# Antibody substitutions against a bacteriohemerythrin

The target is bacteriohemerythrin from Telmatospirillum sp.

Target sequence: MVTRPLMSWSPDMTVGVAMLDEEHQTLIRLINVLDAIADNGNRVSIETALSELATFAVKHFHDEESFMTRIRYSRLAEHQEQHDEFTTKVQSFLRRLAVEDHSRLVREILQYLEVWWTDHILESDKSFAIEANIA

Starting antibody Fv, numbered sequentially along each chain: VH: QVQLQESGPGLVKPSQTLSLTCTVSGYSIASFAEWNWIRQHPGKGLEWIGYIFVGVFTGYNPSLKSRVTISRDTSKNQFSLKLSSVTAADTAVYYCARSYRGESYWGQGTLVTVSS VL: DVVMTQSPLSLPVTLGQPASISCRSSQSLLDSDGKSYLEWFQQRPGQSPRLLIYGVSNRASGVPDRFSGSGSGTDFTLKISRVEAEDVGVYYCYQIGVDTDTFGQGTKLEIK

A model of the two together, with the target as the first chain:
Amino acid sequence: MVTRPLMSWSPDMTVGVAMLDEEHQTLIRLINVLDAIADNGNRVSIETALSELATFAVKHFHDEESFMTRIRYSRLAEHQEQHDEFTTKVQSFLRRLAVEDHSRLVREILQYLEVWWTDHILESDKSFAIEANIA
Amino acid sequence: QVQLQESGPGLVKPSQTLSLTCTVSGYSIASFAEWNWIRQHPGKGLEWIGYIFVGVFTGYNPSLKSRVTISRDTSKNQFSLKLSSVTAADTAVYYCARSYRGESYWGQGTLVTVSS
Amino acid sequence: DVVMTQSPLSLPVTLGQPASISCRSSQSLLDSDGKSYLEWFQQRPGQSPRLLIYGVSNRASGVPDRFSGSGSGTDFTLKISRVEAEDVGVYYCYQIGVDTDTFGQGTKLEIK
Repeated sequence: MVTRPLMSWSPDMTVGVAMLDEEHQTLIRLINVLDAIADNGNRVSIETALSELATFAVKHFHDEESFMTRIRYSRLAEHQEQHDEFTTKVQSFLRRLAVEDHSRLVREILQYLEVWWTDHILESDKSFAIEANIA
Repeated sequence: QVQLQESGPGLVKPSQTLSLTCTVSGYSIASFAEWNWIRQHPGKGLEWIGYIFVGVFTGYNPSLKSRVTISRDTSKNQFSLKLSSVTAADTAVYYCARSYRGESYWGQGTLVTVSS
Repeated sequence: DVVMTQSPLSLPVTLGQPASISCRSSQSLLDSDGKSYLEWFQQRPGQSPRLLIYGVSNRASGVPDRFSGSGSGTDFTLKISRVEAEDVGVYYCYQIGVDTDTFGQGTKLEIK
């Protein structure tokens, strides 16, 4: 049975920097991998998928902030606060996963990821692309 | 049989950087676990220093945060503590520890003395 | 910063009698799902600390069932139903925060 992915890439999400657009698509794919195993995955599979997603997200924020620094984006500090908020929230989730049962927690994590990344890409990331005259 | 062992200089001079390494055997440091440093001053209780988790998350005791760095080296299966600008107040037994789901493995501890 | 306060700091107990150690946090440890991330450690003389209890009330592997943990929010308790000679040592509560953790100051258990 084929199920619809939790998140889908759309052209609306394009920021116009090839590396960042590719990284956003990778993040969406990693979130969909976690969704696909959320109900029936064992603890190790869930931990692995989350660790890969978290590691990639931190790398992506580094790449994105480097770009925003290079273009002297006027709202860099505000954007970095959003990245810090995400990082803190994910750190909290991962620490809970280390002690809680993963089955209910994974669904809470997925709900947060879907909302946060959709809003962040479509609002905040598009904003620096507009200021840079590329979206 | 997970084993953790602290190593590094037993004596460090004031104002220098204290550097310790925890060597892990029987388990991969890249696994999903919290890798902690804790210290215990002579005759006193335990003080959490900080951790590294998933290789990208760190948390540090606020009283030490400006002087502390915790890092890992997966190729050597080690994680490390650096504490800068030490004083005699940093004299303690230093422990490394792994925490995961009701499992807590500790090294035997290493005494570090800060003295001229 | 979360401060963890233990009482008593010194606990002399007669062999075979129960013991109770209290730990209070300066702010609620309840997370959004109503759970608290509180642990208890034992440090026997001359040894590294050993995990006794995690997640407020779950015994770690190999810990005798005479040890139990309870509590919620700001107030937590470790109980030993029947103290044995091997239980001598210092007991610490430990809270797991979002990005910072804190030990209590310790309770020294002695046989009188």

All structures and effects on binding here are computed predictions, not measurements.

## Heavy-chain F32->L

Q: How does leucine fare in CDR-H1?

A: It is predicted to be very harmful. Phenylalanine rests against target E47, L94, L97 and A98, whereas leucine yields no reliable pose. This patch may need a broad, flat ring.

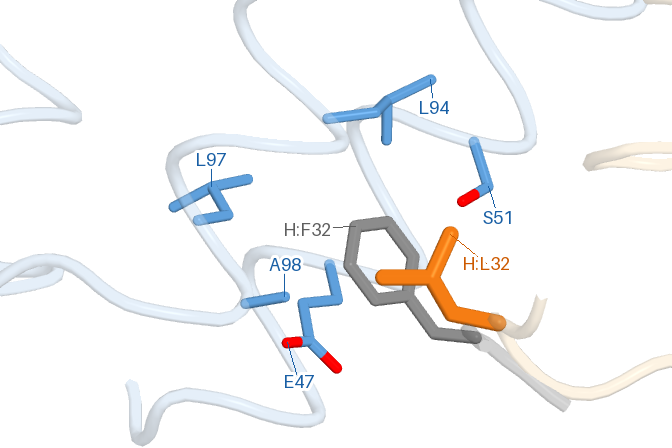
Heavy-chain F32->L near target E47, L94, L97 and A98, with the old side chain gray, the new orange and target residues blue. In every panel, a dashed line is a polar contact in that particular model; the text follows the consensus of the predictions, so the two can differ.

## Heavy-chain T58->I

Q: What does isoleucine do in CDR-H2?

A: The calculation strongly disfavors it. Both side chains only graze target Q91, so local contacts do not explain the drop. Elsewhere, heavy-chain R101 loses hydrogen bonds to the backbone of target A98 and E100.

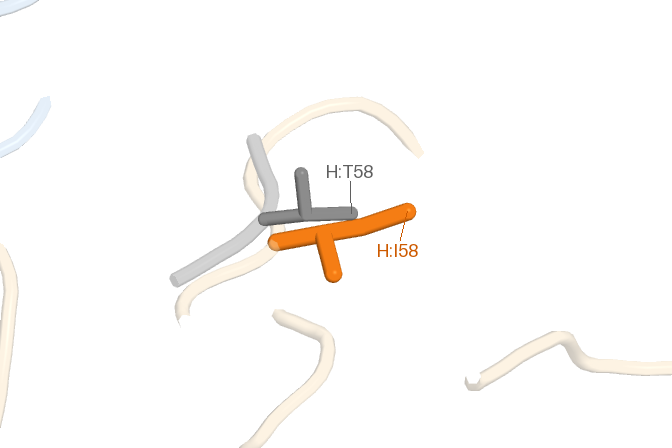
Heavy-chain T58->I, with no target residue close enough to draw.

## Heavy-chain E34->W and V56->Y

Q: What follows from adding aromatics to CDR-H1 and CDR-H2?

A: This candidate is a far poorer predicted binder. E34 had a salt bridge with target R95, and V56 touched target T55 and V58. No dependable pose remains; either bulky ring might crowd the interface.

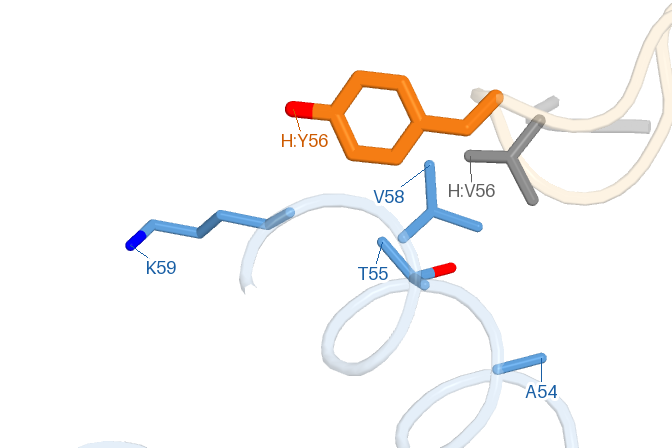
Heavy-chain V56->Y near target A54, T55, V58 and K59.

## Heavy-chain F32->H and light-chain Y37->H

Q: How do histidines in CDR-H1 and CDR-L1 compare?

A: The pair is inferior by the score. H32 touches target E47 and T48 but leaves L94, L97 and A98. H37 gives up tyrosine's packing on target R96 and hydrogen bond to E100. Smaller, more polar rings seem to cover less surface, though neither substitution is isolated.

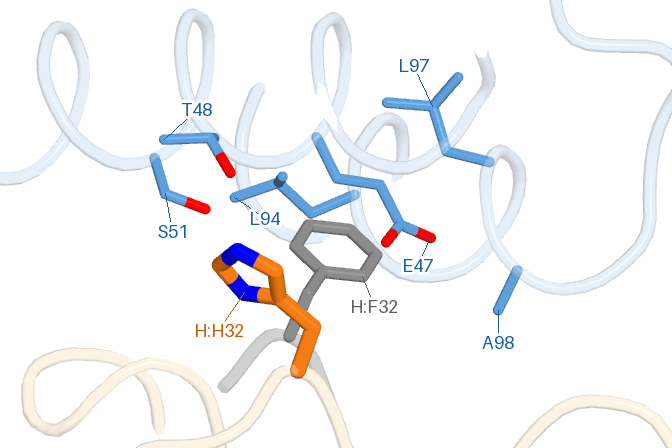
Heavy-chain F32->H near target E47, T48, L94, L97 and A98.

## Heavy-chain E34->V and F57->Y

Q: What about valine in CDR-H1 with tyrosine in CDR-H2?

A: The candidate is more likely to bind, by the model, and becomes the baseline. V34 packs against target R95 in place of the salt bridge. Y57 keeps phenylalanine's contacts with target A54, T87 and Q91, but not V90 or L94. Heavy-chain F53 and R101 gain packing, suggesting a better overall fit, although the credit cannot be divided.

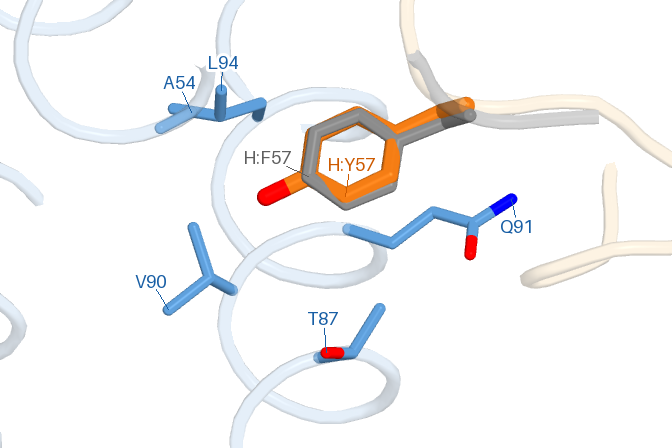
Heavy-chain F57->Y near target A54, T87, V90, Q91 and L94.

## Heavy-chain Y100->L and light-chain Y37->L

Q: What happens with leucines in CDR-H3 and CDR-L1?

A: Together they are predicted to be harmless but no help, so the baseline stays. L100 loses hydrogen bonds to target R43 and E47, retaining contact with A98. L37 still touches target R96 and V99 and adds E100. A new hydrogen bond from light-chain S32 to target E108 may partly compensate.

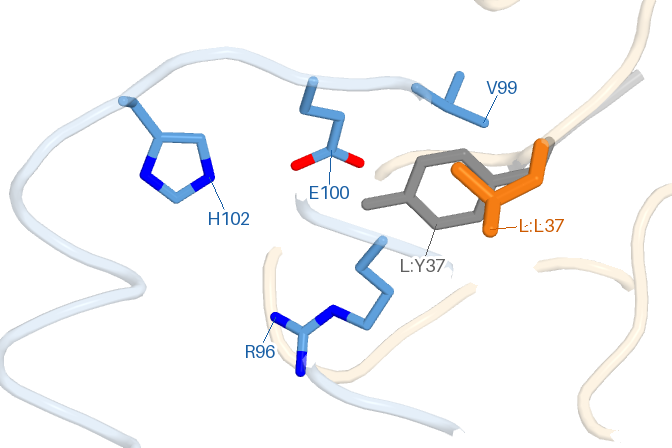
Light-chain Y37->L near target R96, V99, E100 and H102.

## Heavy-chain F32->L

Q: How does this CDR-H1 substitution fare on the updated baseline?

A: It is far inferior by the score. Phenylalanine's packing on target E47, L94, L97 and A98 again gives way to an uncertain pose, suggesting that hydrophobicity alone is insufficient here.

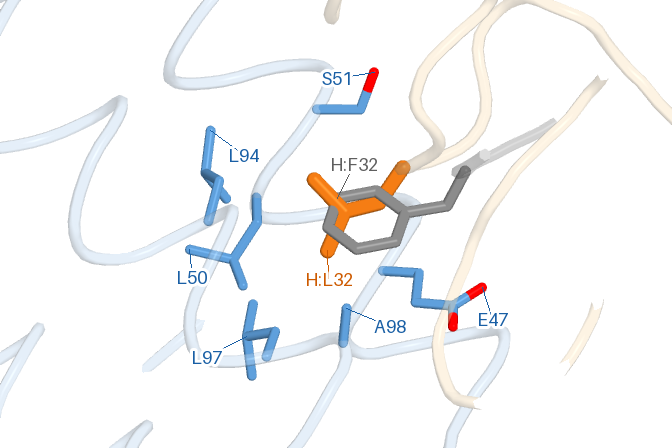
Heavy-chain F32->L near target E47, L50, L94, L97 and A98.

## Heavy-chain Y57->R and R101->L

Q: What if CDR-H2 gains an arginine and CDR-H3 loses one?

A: Binding becomes much less likely, by the model. Y57 lay against target A54, T87 and Q91, while R101 had a salt bridge with target D101 and a backbone hydrogen bond with A98. With no trustworthy pose, losing either the ring or the charge pair could be responsible.

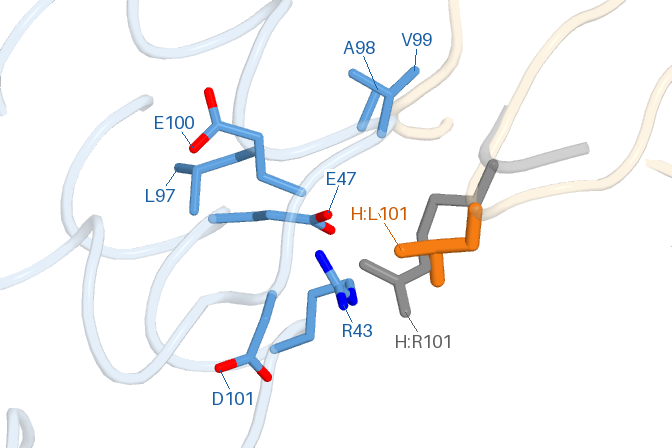
Heavy-chain R101->L near target R43, A98, V99, E100 and D101.

## Heavy-chain Y100->T

Q: How does threonine perform in CDR-H3?

A: It is strongly disfavored by the calculation. Tyrosine hydrogen-bonded to target R43 and E47 and touched A98; threonine gives no settled pose. Since leucine was tolerated alongside light-chain L37, reach and bulk may matter more than a hydroxyl.

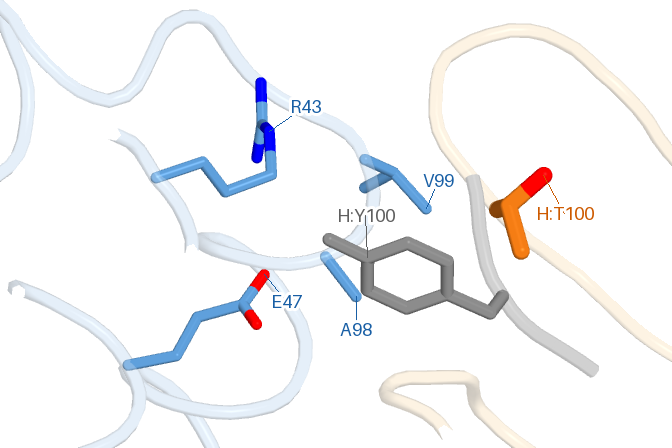
Heavy-chain Y100->T near target R43, E47, A98 and V99.

## Heavy-chain Y100->A and light-chain Y37->R

Q: What comes of alanine in CDR-H3 with arginine in CDR-L1?

A: The pair is predicted to be very harmful, and the model cannot place the antibody reliably. Alanine removes the ring beside target R43, E47 and A98. Arginine puts positive charge where tyrosine touched target R96 and V99. Either could be costly.

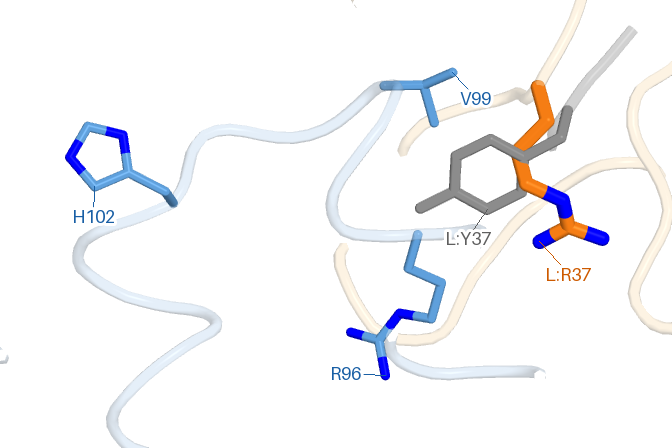
Light-chain Y37->R near target R96, V99 and H102.

## Heavy-chain F32->Y and Y51->K

Q: How do tyrosine in CDR-H1 and lysine in CDR-H2 fare?

A: They make a much poorer predicted binder, with no credible pose. Y32 adds a hydroxyl near the nonpolar target L94, L97 and A98. Y51 hydrogen-bonded to target Q91 and lay against R95, which might repel lysine. Their effects cannot be separated.

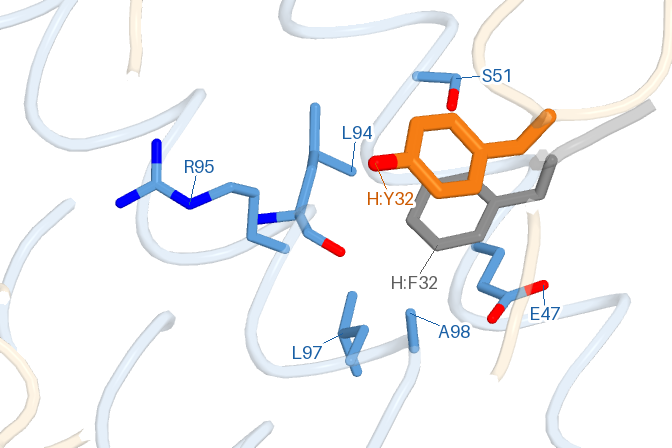
Heavy-chain F32->Y near target E47, L94, R95, L97 and A98.

## Light-chain D31->G and G55->K

Q: What about glycine in CDR-L1 with lysine in CDR-L2?

A: The calculation favors this candidate, which becomes the baseline. G31 gives up aspartate's salt bridge with target R96. Where glycine only brushed target E100, K55 forms a salt bridge with it and packs on V99. Heavy-chain Y57 also gains a hydrogen bond to the target A54 backbone. Positive charge plausibly suits this acidic loop, but neither substitution is tested alone.

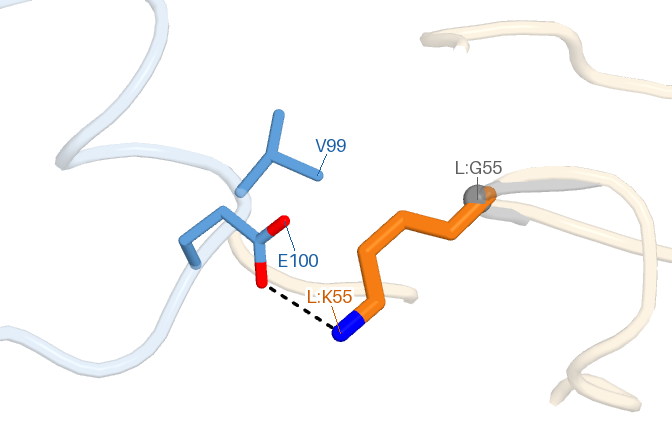
Light-chain G55->K near target V99 and E100.

## Heavy-chain Y100->D and light-chain Y37->L

Q: What does aspartate in CDR-H3 do alongside leucine in CDR-L1?

A: The candidate is far less likely to bind, by the model, and has no reliable pose. Y100 hydrogen-bonded to target R43 and E47, and Y37 to target E100. L37 was tolerated in an earlier pairing, so suspicion falls on aspartate, which is short and might repel E47.

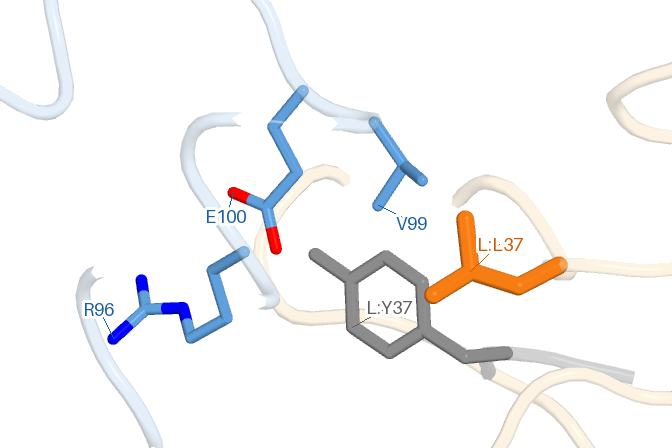
Light-chain Y37->L near target R96, V99 and E100.

## Heavy-chain V56->I and light-chain D101->E

Q: What happens when side chains in CDR-H2 and CDR-L3 grow by one carbon?

A: The result is inferior by the score. I56 keeps target V58 but trades T55 for A54. Light-chain E101 hardly reaches target R95, losing aspartate's salt bridge, and heavy-chain Y57 loses its hydrogen bond to target A54. Geometry seems to matter even when chemistry is conserved.

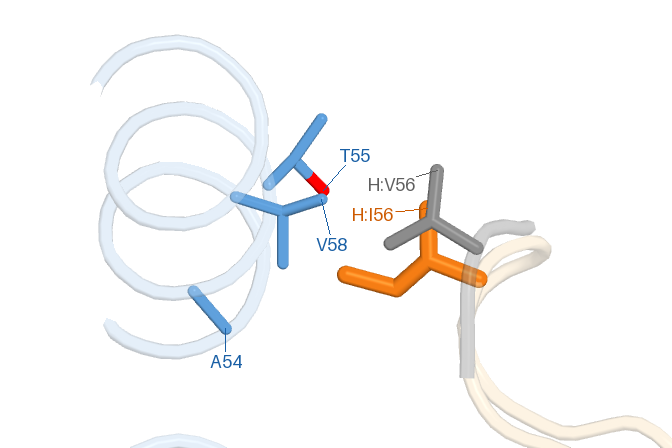
Heavy-chain V56->I near target A54, T55 and V58.

## Heavy-chain F53->I

Q: How does isoleucine compare with this CDR-H2 ring?

A: It is predicted to be helpful and joins the baseline. Phenylalanine touched target L94, R95 and A98, whereas isoleucine touches only L94. A compact side chain may sit more easily against the helix, but the contacts alone do not explain the gain.

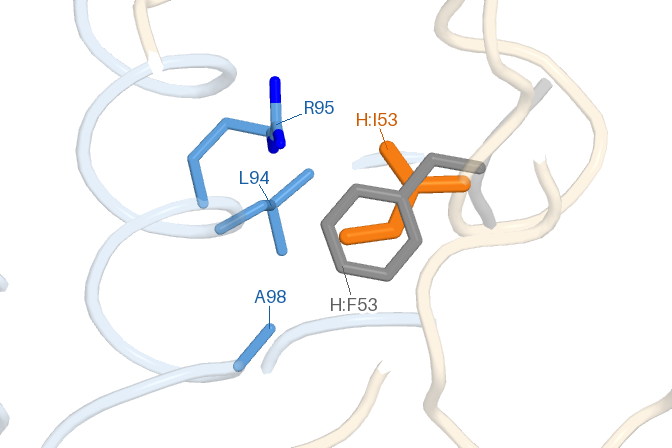
Heavy-chain F53->I near target L94, R95 and A98.

## Heavy-chain Y100->W and light-chain K55->Y

Q: What do tryptophan in CDR-H3 and tyrosine in CDR-L2 bring?

A: They give a poorer predicted binder. W100 keeps a hydrogen bond to target E47 but only packs against R43, losing tyrosine's bond there. Y55 retains contact with target V99 and adds hydrogen bonds to the V99 and E100 backbone. The lost bond or lysine's missing charge may outweigh these additions.

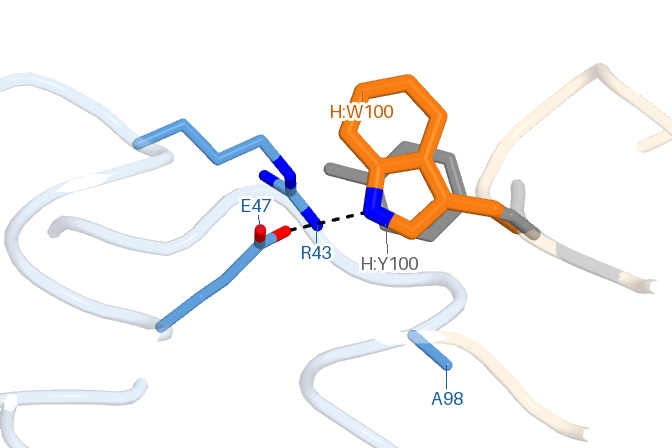
Heavy-chain Y100->W near target R43, E47 and A98.

## What the target wants

The best design carries heavy-chain E34->V, F53->I and F57->Y with light-chain D31->G and G55->K. It is a far better predicted binder than the start, with a confidently modelled interface.

Final sequence: VH: QVQLQESGPGLVKPSQTLSLTCTVSGYSIASFAVWNWIRQHPGKGLEWIGYIIVGVYTGYNPSLKSRVTISRDTSKNQFSLKLSSVTAADTAVYYCARSYRGESYWGQGTLVTVSS VL: DVVMTQSPLSLPVTLGQPASISCRSSQSLLGSDGKSYLEWFQQRPGQSPRLLIYKVSNRASGVPDRFSGSGSGTDFTLKISRVEAEDVGVYYCYQIGVDTDTFGQGTKLEIK

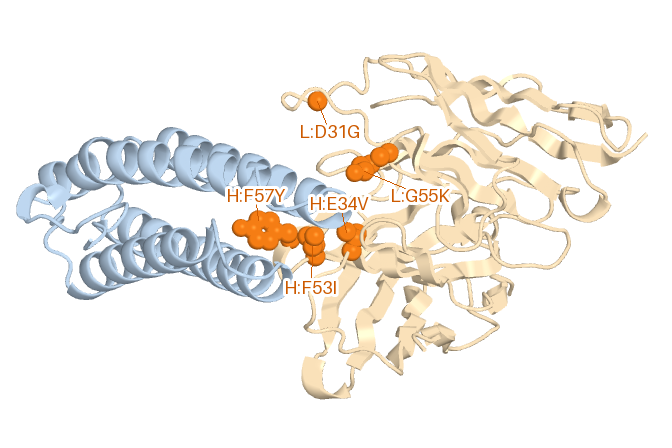
The final complex, with the target pale blue, the binder pale orange and side chains differing from the start as orange spheres.

The predictions favor nonpolar cover for the target's helical face around L94, L97 and A98. On the heavy chain, that means phenylalanine at 32, isoleucine at 53 and an aromatic at 57, where tyrosine spans target A54, V58 and T87 to L94.

Polar partners surround this core. Heavy-chain Y51 hydrogen-bonds to target Q91, Y100 to R43 and E47, and R101 to the A98 and E100 backbone. Light-chain D33 and D101 pair with target R96 and R95, while K35 and Y37 engage E100. Light-chain K55 packs on target V99, although its salt bridge is absent from the final model.

The predictions argue against leucine at heavy-chain 32, isoleucine at 58 and short side chains at 100. With less certainty, since they come from paired substitutions, they also discourage positive charge at heavy-chain 51 or 57 and light-chain 37, and larger side chains at heavy-chain 56 or light-chain 101.